# Mutating a minibinder against quinol monooxygenase YgiN

The target is quinol monooxygenase YgiN from Bacteroidota.

Target sequence: MSNDSKPVTVLITSRIKPGKMETAKFELDTVIKTVIERESACQGIQVYDNPDDPQQLLIIEKWNSKDIFLGPHMQEPHMIAFMKVAESFLDGKAAFTFWNEVLSTT

Starting binder sequence: MESEEELRRLFEEFIRKLRRLYRGRISYSRSFLERVFRVLLVLRREYGLSLEEVENVLYGAFFFFGDEPDEELFERFELVVREAIRRKREERRR

This is the structural model for those sequences.
């Protein structure tokens, strides 16, 4: 079972339409709270904006497995609802990369 | 009959939304699109998924990853389909 339990860190970068950043942050806060409440495979989610690029967000998510993130997570009703509203504020597609944590101070 | 036409309209509208989001970076082959549509028909006819449930499958498979090569994207789609069927079967137990 060792390979089935490898945690993954997901880095998500996205651009937000001009004038839509407050909407995007509100919708993210809403869906993230639901994810944390309902999806025990999520270890945590952090969202960052970039003071040098007002259209950019960075999202860092830690999950128990990549397969859960890509499959069950992406089909949750709250994720589908988020995707539908995200059409109104995304400026292009989000970019996803997947990482193994190598070193940690905690 | 009418069900298939509604499904085709839903599917075509979804693909148009993806192409707008990806700004023309999507070039799906005709055979890929036909394969996907046939699976959606199976979901409707054999597993009893509603149009809403089919739309959820399309979002789960394609919204964030729609620019992957056709072969990889179809494999991802199949994983999403299996999960949708599993959830439908679990509904019946409750």
């Amino acid at each position: 079972m060792s390979n089935d339990s490898k945690p993954v860190t997901v880095l998500i970068t996205s651009r937000i339409k001009p004038g839509k950043m407050e909407t995007a942050k509100f919708e993210l806060d809403t869906v993230i709270k639901t994810v944390i409440e309902r999806e025990s495979a999520c270890q945590g989610i952090q969202v960052y904006d970039n003071p040098d690029d007002p259209q950019q967000l960075l999202i860092i998510e830690k999950w128990n497995s990549k397969d859960i993130f890509l499959g069950p997570h992406m089909q949750e009703p709250h994720m589908i609802a988020f995707m539908k509203v995200a059409e109104s504020f995304l400026d292009g597609k989000a970019a996803f990369t997947f990482w193994n944590e190598v070193l940690s101070t905690t | 009959m009418e069900s298939e036409e509604e499904l085709r309209r839903l599917f075509e509208e979804f693909i148009r939304k993806l192409r707008r989001l990806y700004r023309g970076r999507i070039s799906y082959s005709r055979s890929f699109l036909e394969r996907v549509f046939r699976v959606l028909l199976v979901l409707r006819r054999e597993y009893g998924l509603s149009l809403e449930e089919v739309e959820n499958v399309l979002y789960g498979a394609f919204f964030f990853f729609g620019d992957e090569p056709d072969e990889e994207l179809f494999e991802r789609f199949e994983l999403v389909v299996r999960e949708a069927i599993r959830r439908k079967r679990e509904e019946r137990r409750r």

Every structure here, and every verdict on whether a mutation helps, hurts or preserves binding, is computed rather than measured.

## Y22Q, Y59M and G60M

What happens when the binder takes Y22Q in helix 1, with Y59M and G60M in helix 3?

Result: Binding is predicted to weaken sharply, so the starting design stays. In that design, Y22 rests against target K93, while Y59 lies on target I80, M83 and K84 and hydrogen-bonds to E87. G60 only grazes target M74, Q75 and I80. The candidate has no reliable docked model. Losing two aromatic rings or crowding the glycine's space could each be responsible.

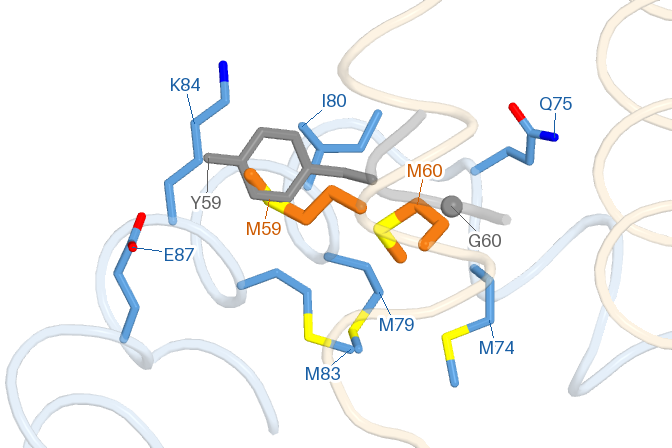
Binder Y59M and G60M near target M74, I80, M83, K84 and E87, with old side chains gray, new ones orange and target residues blue. Dashes in these pictures mark polar contacts in a single prediction; only those that persist from model to model count as bonds in the text.

## R19N

How does the binder fare with R19N in helix 1?

Result: This candidate is superior by the score and becomes the best design so far. Neither arginine nor asparagine keeps in contact with the target here. Elsewhere, binder N56 gains a hydrogen bond to target K84, and binder Y59 settles against target E87, so the benefit may be indirect.

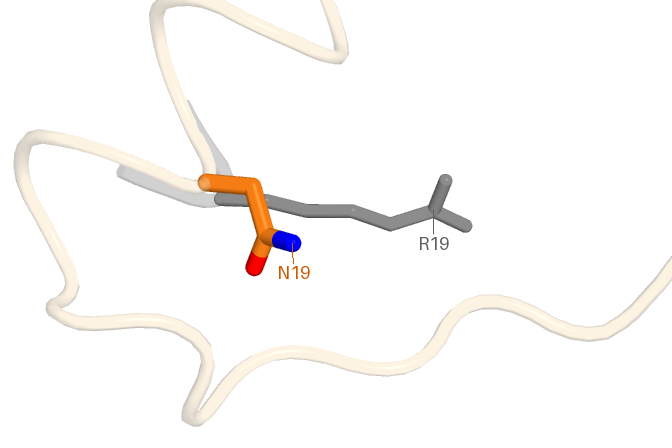
Binder R19N, with no target residue close enough to draw.

## K17R, Y22L and V80N

What comes of combining K17R and Y22L in helix 1 with V80N in helix 4?

Result: The combination is computed to be highly unfavorable and is dropped. Binder position 17 still just brushes target E87, and L22 meets target K93 as the tyrosine did. Binder V80 had touched target Q75 and made a backbone hydrogen bond with it, whereas N80 lies against G71. Binder E55 also loses its salt bridge to target K84, and binder E83 leaves target Q75. No single mutation can be blamed.

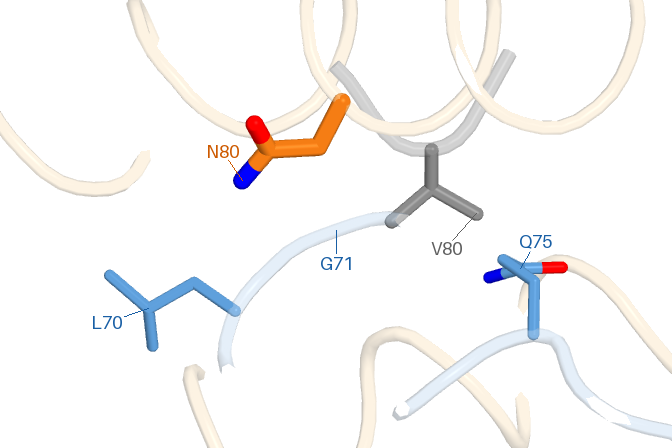
Binder V80N beside target L70, G71 and Q75.

## K17R

What does K17R do on its own?

Result: It is predicted to weaken binding and is not kept. Both side chains are positive and only skim target E87, so the contacts do not explain the loss. The drop is smaller than for the previous candidate, suggesting that Y22L, V80N or both added to that one.

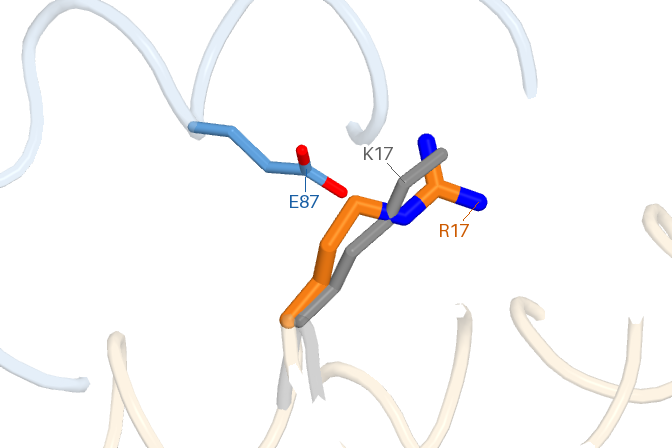
Binder K17R near target E87.

## Y59F, E75R and V80N

How does Y59F in helix 3 work alongside E75R and V80N in helix 4?

Result: The set is computed to be favorable, and all three join R19N in the best design so far. Lacking a hydroxyl, binder F59 gives up the hydrogen bond to target E87 and touches only M83 and K84. Binder position 75 has no lasting target contact with either charge.

Binder N80 now hydrogen-bonds to target Q75 and the backbone of L70, which suits an amide able to both donate and accept. Binder N56 trades its bond to target K84 for a backbone hydrogen bond with Q75. This polar network may help, though no mutation is isolated, and V80N sat differently in its earlier combination.

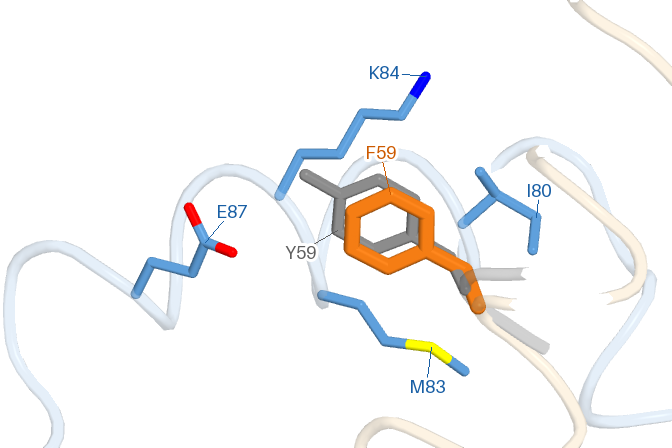
Binder Y59F beside target I80, M83, K84 and E87.

## L21Y, F64E and R87E

What follows from L21Y in helix 1, F64E in the loop after helix 3 and R87E in helix 4?

Result: The candidate is far inferior by the score and is set aside. Beforehand, binder L21 touches target G92, F64 nestles against target M74, M83 and F96, and R87 forms a salt bridge with target E76. No dependable pose emerges afterward. A charge in a greasy patch and a negative residue facing target E76 are both plausible causes.

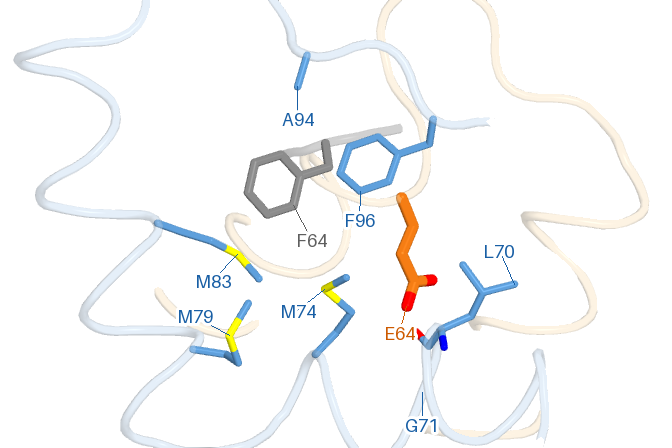
Binder F64E, laid onto the earlier design's pose, near target L70, M74, M83 and F96.

## I15L

Does swapping isomers with I15L in helix 1 matter?

Result: Predicted binding weakens greatly, and I15 stays. Neither residue holds a contact with the target, so the interface offers no explanation. The different branching might disturb the binder's own packing.

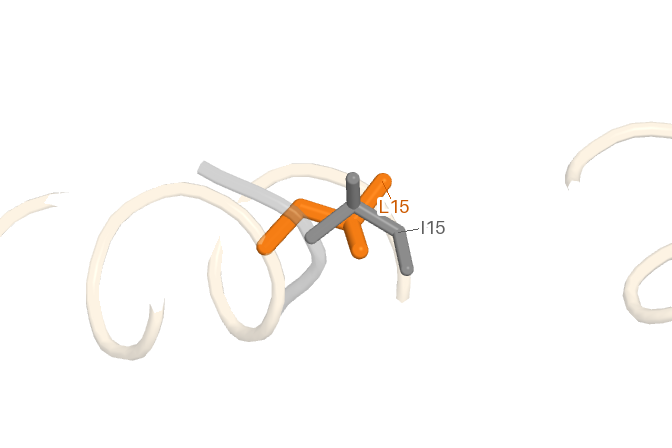
Binder I15L, with no target residue within drawing range.

## R87H

What is the effect of R87H in helix 4?

Result: The mutation is computed to be strongly unfavorable and is discarded. Binder R87 lies against target E76 and pairs with its charge, while the shorter, mostly neutral histidine keeps no stable contact. Binder N56 and N80 also lose their hydrogen bonds with target Q75, although N56 regains its bond to K84. The salt bridge may therefore steady the neighboring polar network.

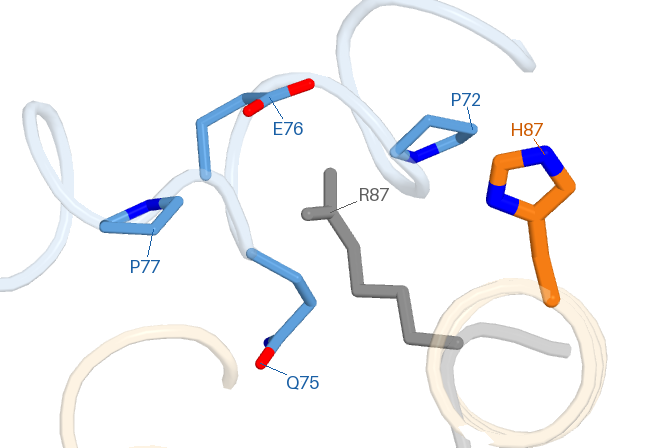
Binder R87H near target P72, Q75, E76 and P77.

## L79V

How does helix 4 respond to L79V?

Result: The candidate is much inferior by the score, so L79 remains. The binder's leucine sits against target D67 and L70, while valine only grazes G71. One carbon shorter, it probably cannot reach the same surface.

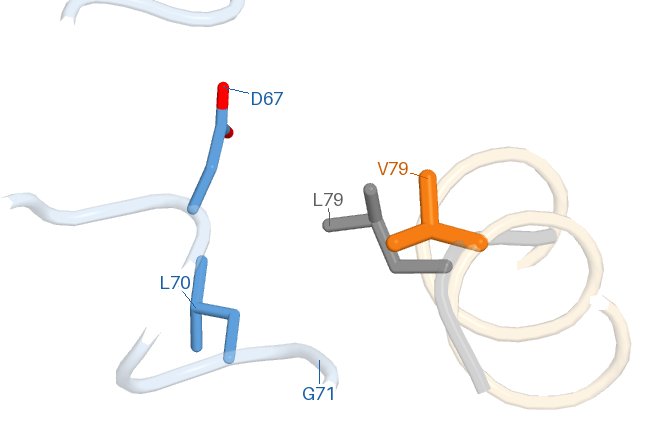
Binder L79V beside target D67, L70 and G71.

## N56K

What does N56K bring to helix 3?

Result: A large weakening of binding is predicted, and the mutation is left out. Binder N56 touches target I80 and makes a backbone hydrogen bond with Q75. With lysine, the model finds no convincing placement. A long, positive side chain may fit poorly here, close to target K84.

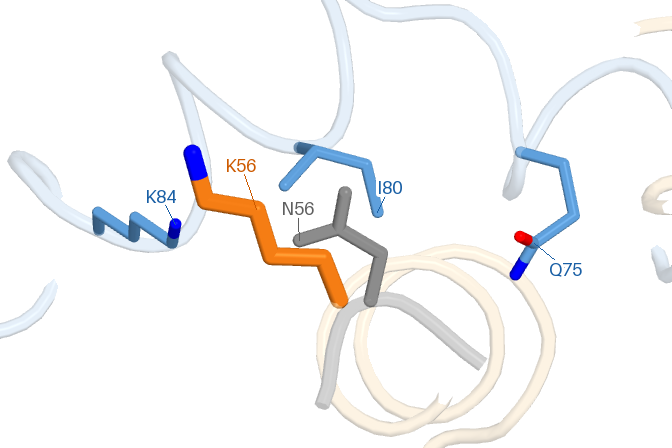
Binder N56K, laid onto the earlier design's pose, near target Q75, I80 and K84.

## F59I, F63L and L79V

What happens with F59I in helix 3, F63L in the following loop and L79V in helix 4?

Result: Together they are computed to be very unfavorable, and none is kept. Binder I59 retains target M83 and K84 and adds I80. Binder F63 had spanned target M83, A86, E87 and L90, but leucine meets only M74 and M83, and binder F64 loses target M74. Binder V79 no longer holds target D67 or L70. Since L79V alone is already costly, the other two cannot be judged separately.

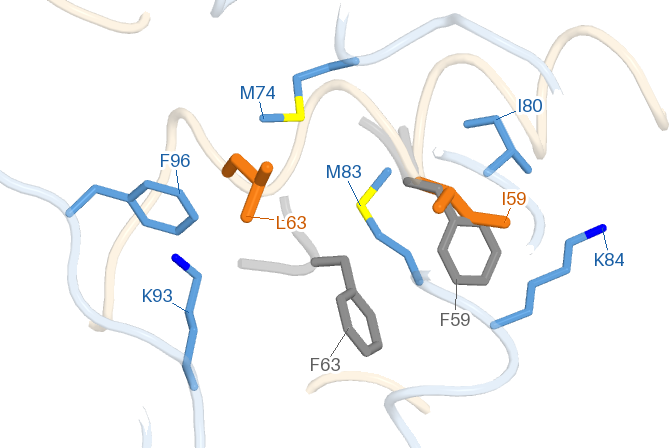
Binder F63L and F59I, with the old binder laid onto the new pose, near target M74, I80, M83 and K84.

## R76D

How does reversing a charge in helix 4 with R76D play out?

Result: Binding is predicted to weaken severely, so R76 stays. This binder arginine lies on target L70 and near the like charge of target K66. Aspartate could in principle relieve that repulsion, yet no trustworthy complex is modelled. The long arm against L70 may matter more than the charge, and aspartate also favors helices less.

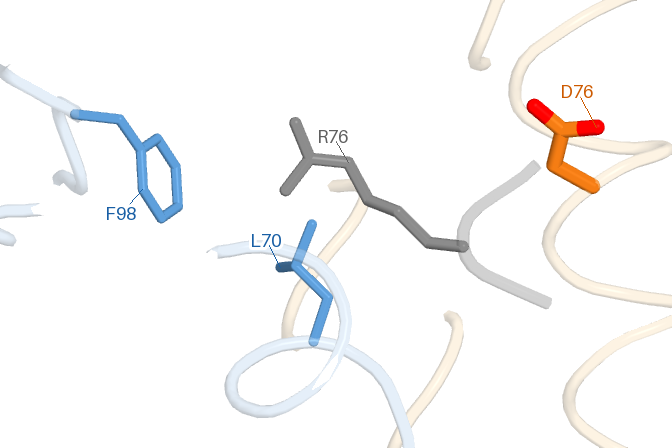
Binder R76D, laid onto the earlier design's pose, near target L70 and F98.

## L21F

What does L21F do in helix 1?

Result: It is predicted to strengthen binding and is carried into the best design so far. Binder L21 touches only target G92, whereas phenylalanine covers both G92 and L90. The larger nonpolar ring likely buries more of this target loop. Tyrosine was tried here only with two other mutations, so it offers no clean comparison.

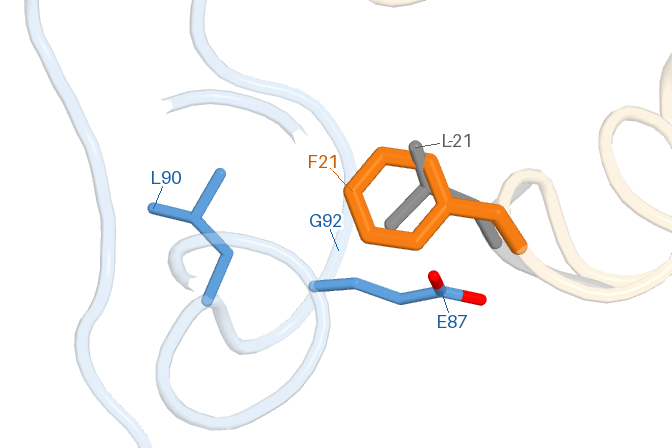
Binder L21F beside target E87, L90 and G92.

## F64L, N80V and E83Q

How does the loop mutation F64L combine with N80V and E83Q in helix 4?

Result: By the score this candidate is far inferior, and it goes no further. Binder F64 contacts target M74, F82, M83 and F96, while leucine keeps just M74 and F96. Binder V80 still touches target Q75 but loses the hydrogen bonds to it and to L70. Binder position 83 shifts from target P72 and Q75 to G71 and P72. Both nonpolar and polar contacts thin out, and either could contribute.

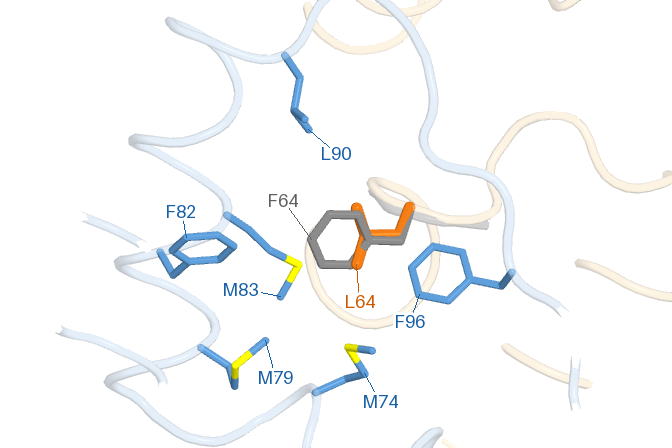
Binder F64L among target M74, F82, M83 and F96.

## G60F, L79Y and E83W

What comes of adding aromatics with G60F in helix 3 and L79Y and E83W in helix 4?

Result: The trio is computed to be deeply unfavorable and is not adopted. Where glycine made only glancing contacts, binder F60 presses on target M74, M79 and M83. However, binder F63 loses target M83, F64 loses M74, and N56 loses its bond with Q75. Binder Y79 keeps target L70 but not D67, and W83 keeps P72 while exchanging Q75 for G71. The added bulk may displace existing contacts.

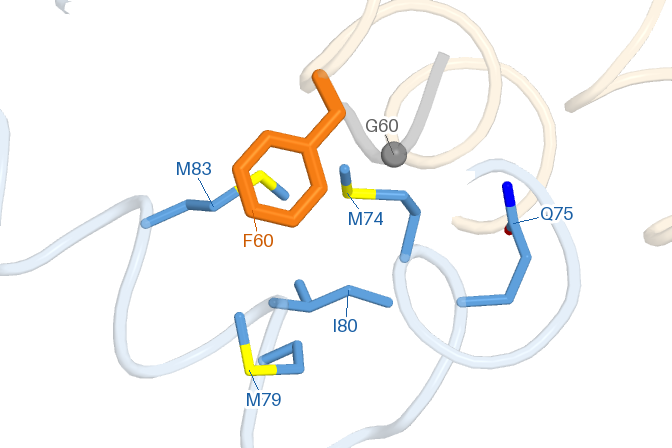
Binder G60F beside target M74, Q75, M79, I80 and M83.

## E83Y

What does E83Y change in helix 4?

Result: Predicted binding weakens markedly, and E83 is retained. The binder's glutamate lies against target P72 and Q75, but tyrosine keeps only P72. Binder R87 no longer rests on target E76, and binder R76 moves away from target K66. The ring may nudge helix 4 out of position.

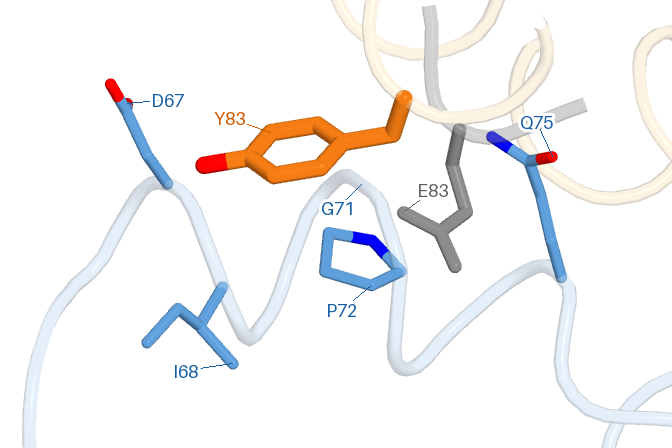
Binder E83Y near target G71, P72 and Q75.

## What this target wants from a binder

The overall best design carries R19N, L21F, Y59F, E75R and V80N. It is far superior to the start by the score, and its interface is predicted with confidence.

Final binder sequence: MESEEELRRLFEEFIRKLNRFYRGRISYSRSFLERVFRVLLVLRREYGLSLEEVENVLFGAFFFFGDEPDEELFRRFELNVREAIRRKREERRR

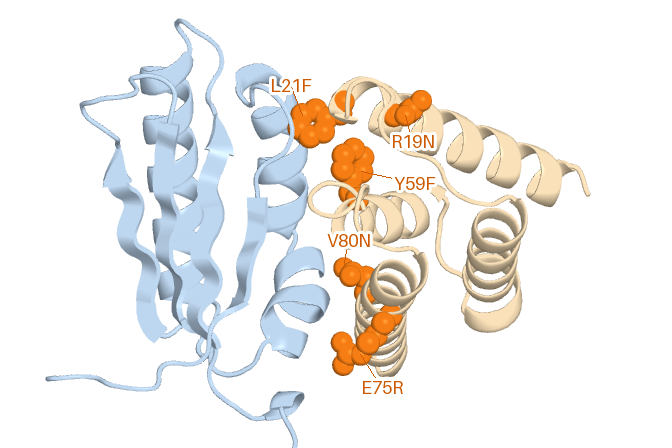
The final complex, with the target pale blue, the binder pale orange and side chains that differ from the start as orange spheres.

The predictions favor an aromatic center, with binder F63, F64 and F65 covering target L70, M74, F82, M83 and F96, and F59 alongside on target K84. That preference rests on contacts and combined mutations. Evidence is more direct for phenylalanine at binder position 21, against target L90 and G92. Nearby, binder Y22 and D67 engage target K93, and binder R23 pairs with target D91.

Around target Q75, the models favor compact amides at binder positions 56 and 80 and glutamate at 83. They also prefer arginine at 87 to pair with target E76, and the reach of binder R76 and L79 to meet target L70.

The predictions argue against shortening those three side chains, placing lysine at binder position 56 or putting large rings at 83. More tentatively, they disfavor enlarging binder G60 or replacing F64 with a smaller or charged residue. Even conservative swaps with little or no target contact, such as binder I15L and K17R, can be computed to be unfavorable.